A minibinder against a rhodanese domain-containing protein, one substitution at a time

The starting design is a helical minibinder of 78 residues that lays its first helix across a patch of loops and helix on a rhodanese domain-containing protein from Actinomycetes. All structures and binding effects here are computed estimates, untested by experiment.

Target sequence: MKQFSEVSAEEAISLTQDGTWLLDVREQDEWDRGHAPLARLVPMSKLPEGLEDVPMDQRVLVVCHAGPRSLRVTNALLDAGFEAVNVSGGMLAWTNAGGEIVSDGPDAPRVG

Starting design: DEDLRGLSPRERRRLRKKRRKARAMFKLYARFGPNAPLEEAVRAFRRFLRKLLPDEPEIGERYLREFRARLREAKRRQ

Modelled complex:
Amino acid sequence: MKQFSEVSAEEAISLTQDGTWLLDVREQDEWDRGHAPLARLVPMSKLPEGLEDVPMDQRVLVVCHAGPRSLRVTNALLDAGFEAVNVSGGMLAWTNAGGEIVSDGPDAPRVG
Amino acid sequence: DEDLRGLSPRERRRLRKKRRKARAMFKLYARFGPNAPLEEAVRAFRRFLRKLLPDEPEIGERYLREFRARLREAKRRQ
């Protein structure tokens, strides 16, 4: 039985601050409204574009809005040989756990 | 084995890492490519392979032949 791993938002916040890669697979407009400052945007609609630079020799966290999109990407990355880990509950859980978010525009950042 | 002949240990590790990346990206392009026109997906993978494996055109062309065949098979099942 293949097992994928997940981390909680609290774990993802800590791991990201310690240098673990965080891939945000939401779309550009979601990202623009609010995203984790250390995340890297890799929109699911443009996959596999953006995955070329993702390391295969270290753990990579994958996050979306609420979990379903990032789980699909996590499974694809695992099948390809990456060390991918899903962030349970997505950016919603990230913000509920107190994770920092920023925006690229004048409005206050939000996940939504 | 013989295509690694004459390379230093560091060069061999770098090349093996690139080949592993090429095989991984093959799977990802194939998984996310069935909703794109066949030739568009092949061109995108070719561009990636040329950047990743500039000094191994024979390996790149083999990956591309396998990739095209895989996508044709996937489209026949639709």

At the center, the binder's Leu28 nestles among the target's Leu51, Ala76, Leu77, Ala80 and Phe82, flanked by binder residues Ala24, Met25, Tyr29 and Phe32. Around them, the binder's Lys17, Arg20, Lys21, Lys27 and Arg31 meet a rim that includes the target's acidic Glu52, Asp57 and Asp79. Phe48, on the binder's second helix, also rests against target Glu52. Each mutant is made from the running best, initially this design, and compared with it.

Q: True or false: E58K strengthens predicted binding to the target.

A: False; predicted binding is essentially unchanged. Position 58 is on the binder's third helix, and neither glutamate nor lysine keeps up any contact with the target. The charge reversal is not kept.

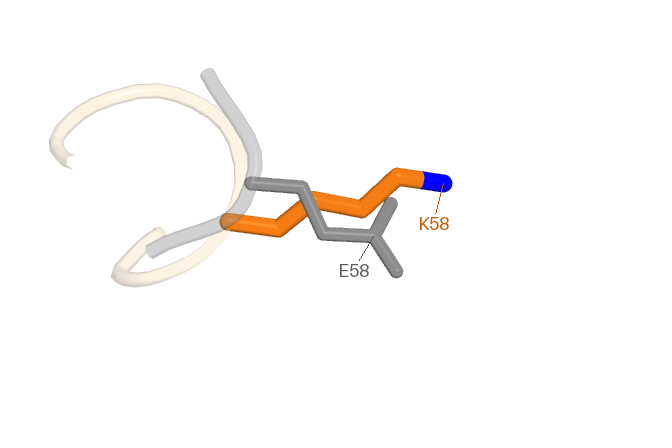
E58K, with the old side chain gray and the new one orange; target residues, blue in the close-ups, are too distant to appear here. Dashes in these pictures mark polar contacts in a single prediction; the text follows the consensus of the predictions, so the two can differ.

Q: Could L28E cost the binder some of its modeled grip?

A: Yes, the modeled grip loosens sharply. Leucine fills the nonpolar patch around target Leu51, Leu77 and Phe82, whereas the glutamate mutant cannot be placed on the target with confidence. The likely problem is the cost of burying a charge among hydrophobic side chains. Leu28 stays.

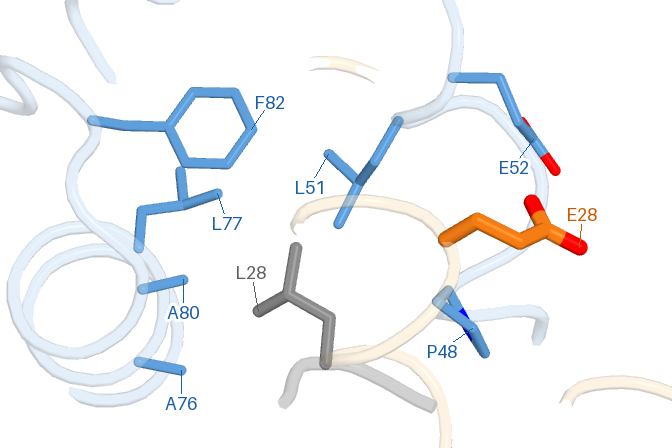
L28E laid onto the earlier design's pose, with target residues including Leu51, Ala76, Leu77, Ala80 and Phe82.

Q: Does R46E raise, lower, or preserve predicted binding?

A: It raises predicted binding, and this mutant becomes the running best. Neither arginine nor glutamate at this site on the binder's second helix engages the target consistently, so contacts do not explain the gain.

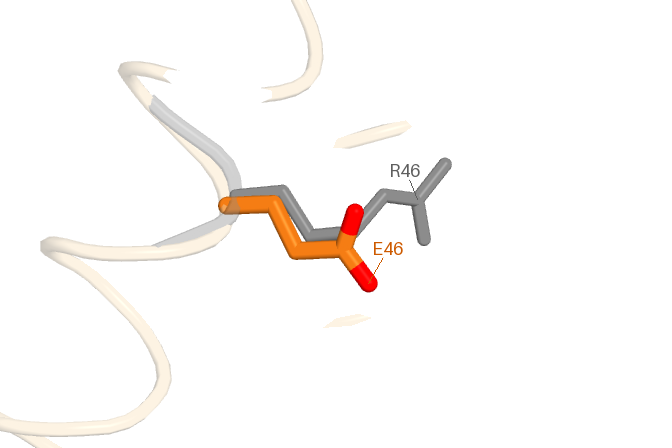
R46E, with no target residue near enough to draw.

Q: What is the verdict on K27N: a help, a hindrance, or neither?

A: A hindrance to predicted binding. Lys27, on the binder's first helix, hydrogen-bonds to the backbone of target Asp79 and leans against Ala80. Asparagine maintains neither contact, perhaps because it is too short to reach. The running best keeps its lysine.

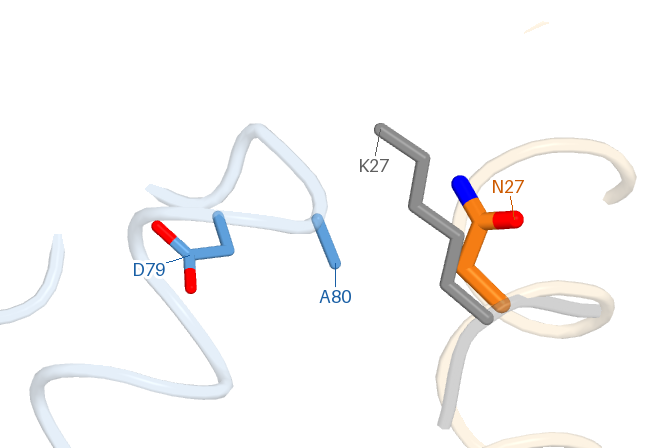
K27N beside target Asp79 and Ala80.

Q: Is M25K expected to weaken or strengthen binding?

A: It is expected to weaken it greatly. The binder's Met25 lies against target Leu51 and Glu52, and with lysine there is no reliable bound arrangement. Although lysine could in principle pair with Glu52, this site seems to need methionine's uncharged surface next to Leu51. The mutant is dropped.

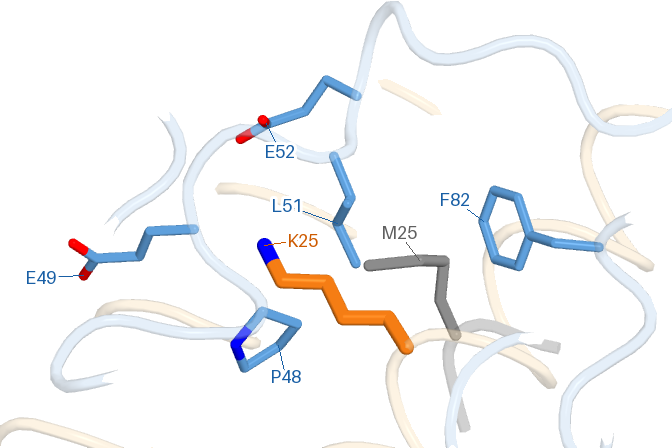
M25K with target Pro48, Glu49, Leu51, Glu52 and Phe82.

Q: True or false: K21Q strengthens computed binding.

A: False; computed binding gets weaker. The binder's Lys21 donates hydrogen bonds to the backbone of Glu52 and Val54 in a target loop, and touches Glu52 and Met56. Glutamine retains only the Met56 contact, suggesting that lysine's long reach and amino tip suit the loop's carbonyl oxygens. Lys21 stays.

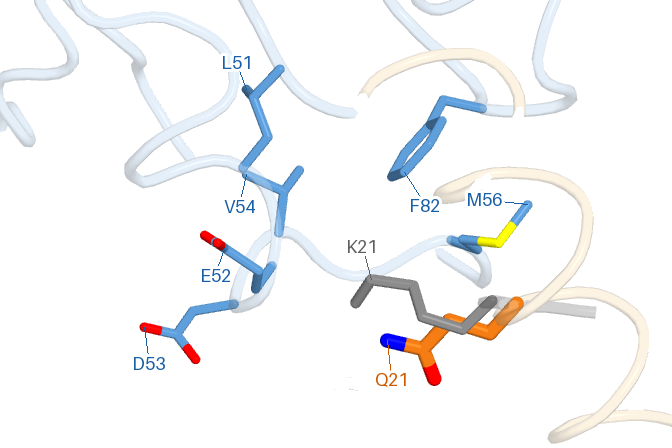
K21Q with target residues including Glu52, Val54 and Met56.

Q: Could E56R cost the binder some of its predicted grip?

A: No, the predicted grip tightens. Position 56 lies in a binder loop and has no lasting target contact before or after. A longer-range attraction to the acidic target surface is possible, but the contacts offer no explanation. The running best is now R46E/E56R.

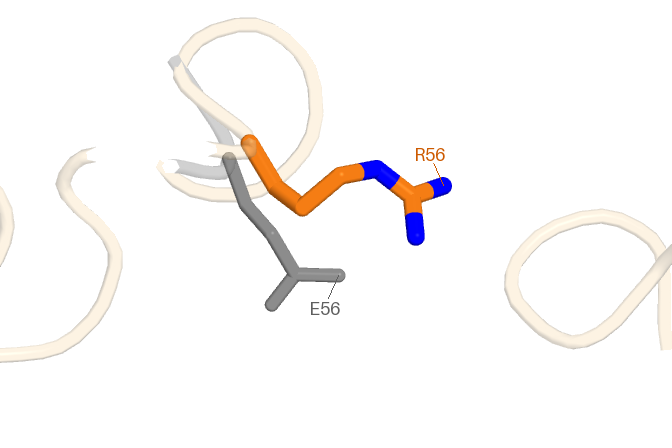
E56R, with no target residue close enough to show.

Q: Does I59L raise, lower, or preserve modeled binding?

A: It preserves modeled binding. The substitution moves a branch in a hydrophobic side chain on the binder's third helix, where neither version holds on to the target. It is not carried forward.

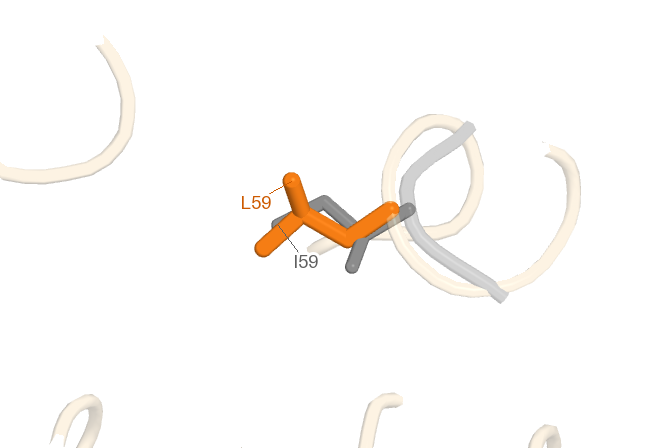
I59L, with the target too far away to be drawn.

Q: Is G33L a help, a hindrance, or neither for binding?

A: Neither, by the prediction. Gly33, in the loop after the binder's first helix, only grazes target Pro48, while leucine settles against it. Extra nonpolar contact at this edge apparently adds little, and the glycine stays.

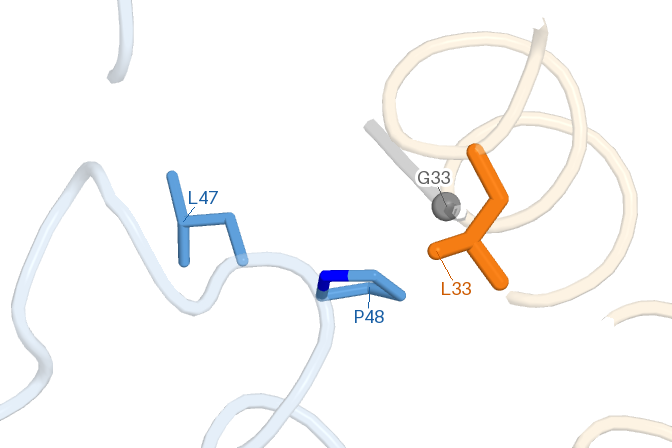
G33L next to target Leu47 and Pro48.

Q: Does F26M weaken or strengthen predicted binding?

A: Neither; the prediction is steady. Although position 26 is on the binder's interface helix, neither phenylalanine nor methionine makes persistent contact with the target. Successive residues point in different directions around a helix, so a neighbor of Met25 need not share its role. Phe26 is retained.

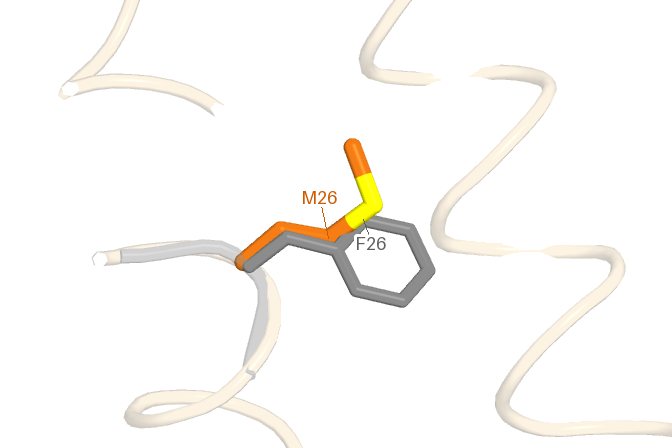
F26M, with no target residue within drawing distance.

Q: True or false: R20Q strengthens modeled binding.

A: False; modeled binding is about the same. In the running best, Arg20 on the first helix rests on target Met56 and hydrogen-bonds to the backbone of Met56 and Gly81. Glutamine still rests on Met56 but loses the bonds, which suggests they are dispensable. The running best is unchanged.

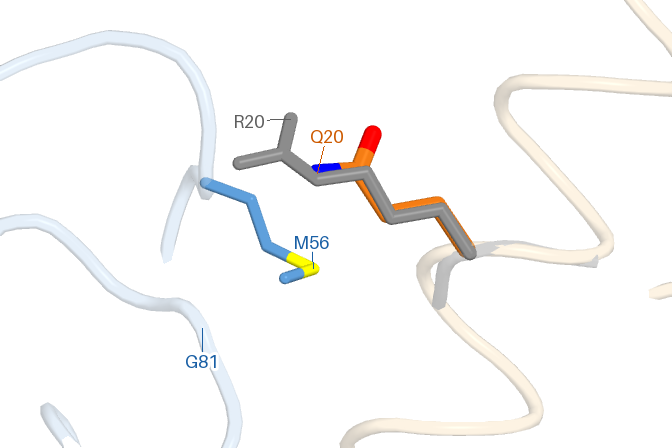
R20Q near target Met56 and Gly81.

Q: Could R20H cost the binder some of its computed grip?

A: No, the computed grip stays much as before. Like glutamine, histidine gives up the backbone hydrogen bonds while remaining against target Met56. Quite different side chains seem able to serve here, and Arg20 is left in place.

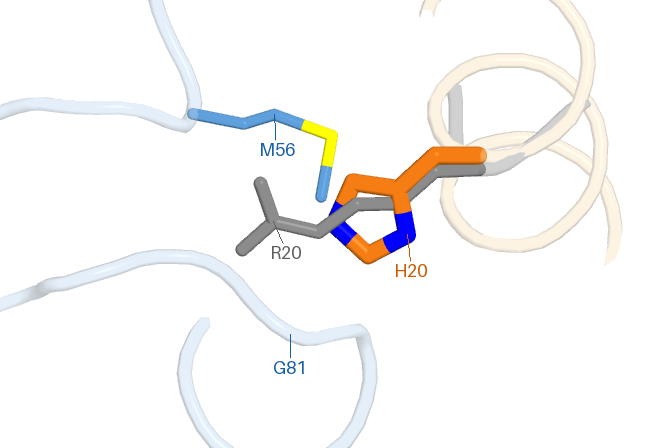
R20H alongside target Met56 and Gly81.

Q: Does K27H raise, lower, or preserve predicted binding?

A: It preserves predicted binding. Histidine loses the hydrogen bond to target Asp79 and only brushes Ala80. Elsewhere, binder Tyr29 gains contact with target Glu49, binder Phe32 meets target Pro48, and binder Lys51 forms a salt bridge with target Glu52, while binder Leu28 loses touch with target Leu77. These shifts may offset the local loss, which could explain why histidine fares better than asparagine. The mutant is not adopted.

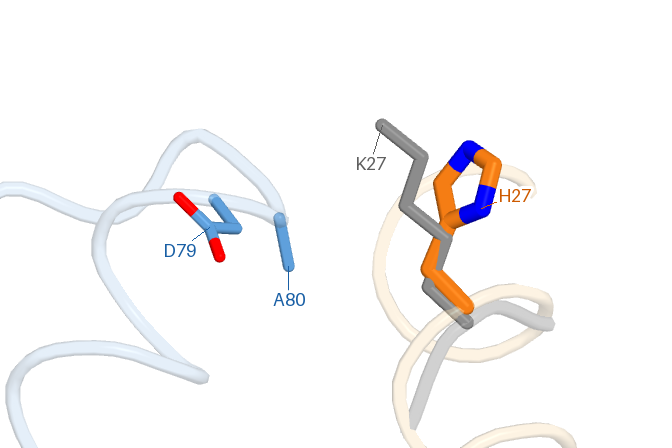
K27H with target Asp79 and Ala80.

Q: What is the verdict on R72K: help, hindrance, or neither?

A: Neither, really, for computed binding. The substitution conserves a positive charge on the binder's third helix, and neither side chain has a stable partner on the target. The binder keeps Arg72.

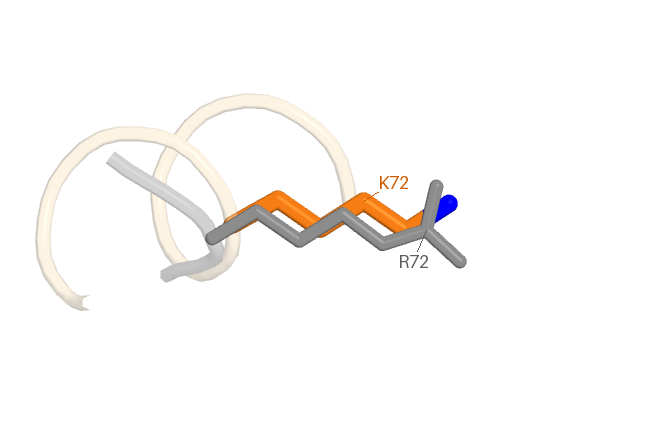
R72K, with no target residue close enough to appear.

Q: Does Y29F weaken or strengthen modeled binding?

A: Neither; modeled binding holds steady. Removing the hydroxyl from the binder's Tyr29 removes its hydrogen bond to target Glu52, but the ring still sits against target Pro48. That bond appears to contribute little, perhaps because water can satisfy the same groups. Tyr29 stays.

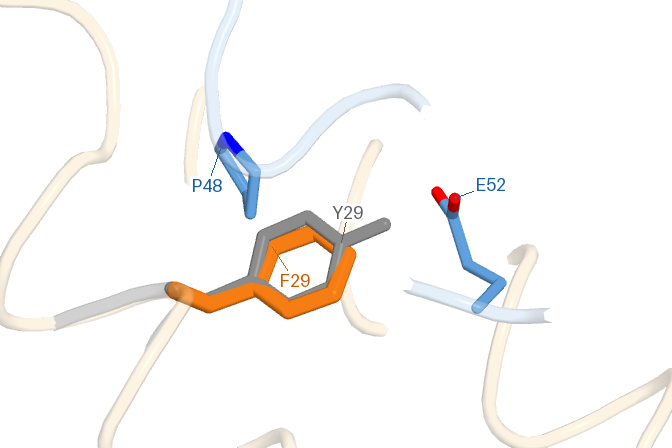
Y29F with target Pro48 and Glu52.

Q: True or false: K21E strengthens predicted binding.

A: False; predicted binding gets weaker. Glutamate loses the binder's hydrogen bonds to the backbone of target Glu52 and Val54, and scarcely reaches Met56. Its negative charge may be unwelcome beside this acidic loop, but neutral glutamine also does worse, so the lost bonds are the likelier shared cause. Lys21 is kept.

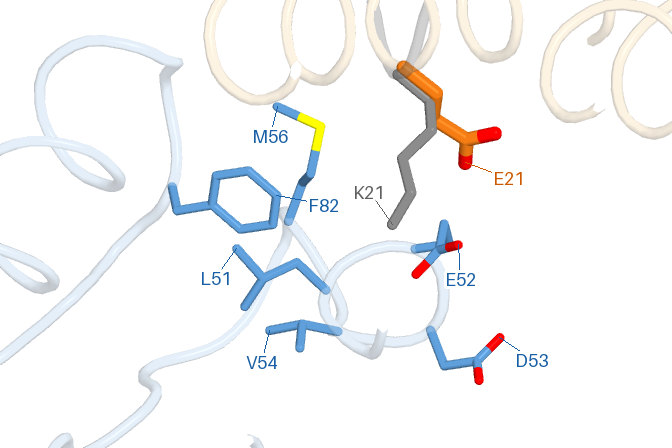
K21E with target residues including Glu52, Asp53, Val54 and Met56.

The overall best is R46E/E56R, which has a confidently modeled interface and is predicted to bind far better than the starting design.

Final design: DEDLRGLSPRERRRLRKKRRKARAMFKLYARFGPNAPLEEAVRAFERFLRKLLPDRPEIGERYLREFRARLREAKRRQ

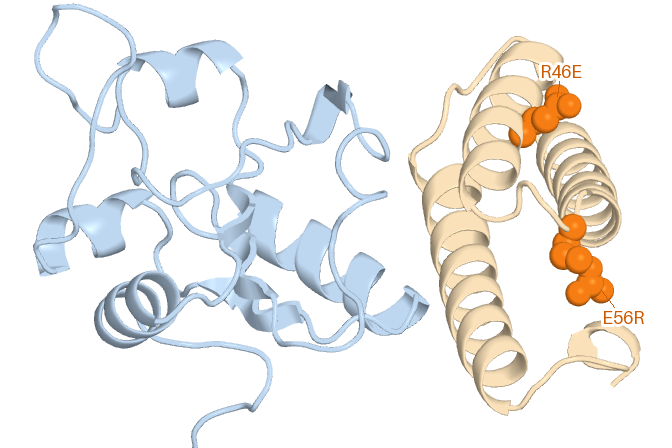
The whole final complex, with the target pale blue, the binder pale orange and the R46E/E56R side chains as orange spheres.

The predictions favor a binder helix that presents a nonpolar center to this target: Leu28 in the patch around target Leu51 and Phe82, with binder Met25 beside it. Avoid charge at these sites, since L28E and M25K cause the largest predicted losses. The binder's Ala24, Arg31, Phe32 and Phe48 also line the interface, but their preferences are untested.

At the rim, the predictions favor lysine at binder position 21, bonding to the target's loop backbone, over glutamine or glutamate. Position 27 does well with lysine and tolerates histidine, but asparagine is best avoided. Position 20 accepts glutamine or histidine, position 29 can do without its hydroxyl, and leucine at 33 brings no clear gain. Away from the contact surface, the predictions favor Glu46 and Arg56 on the binder, for reasons the contacts leave open, with the interface residues Lys21, Met25 and Leu28 kept intact.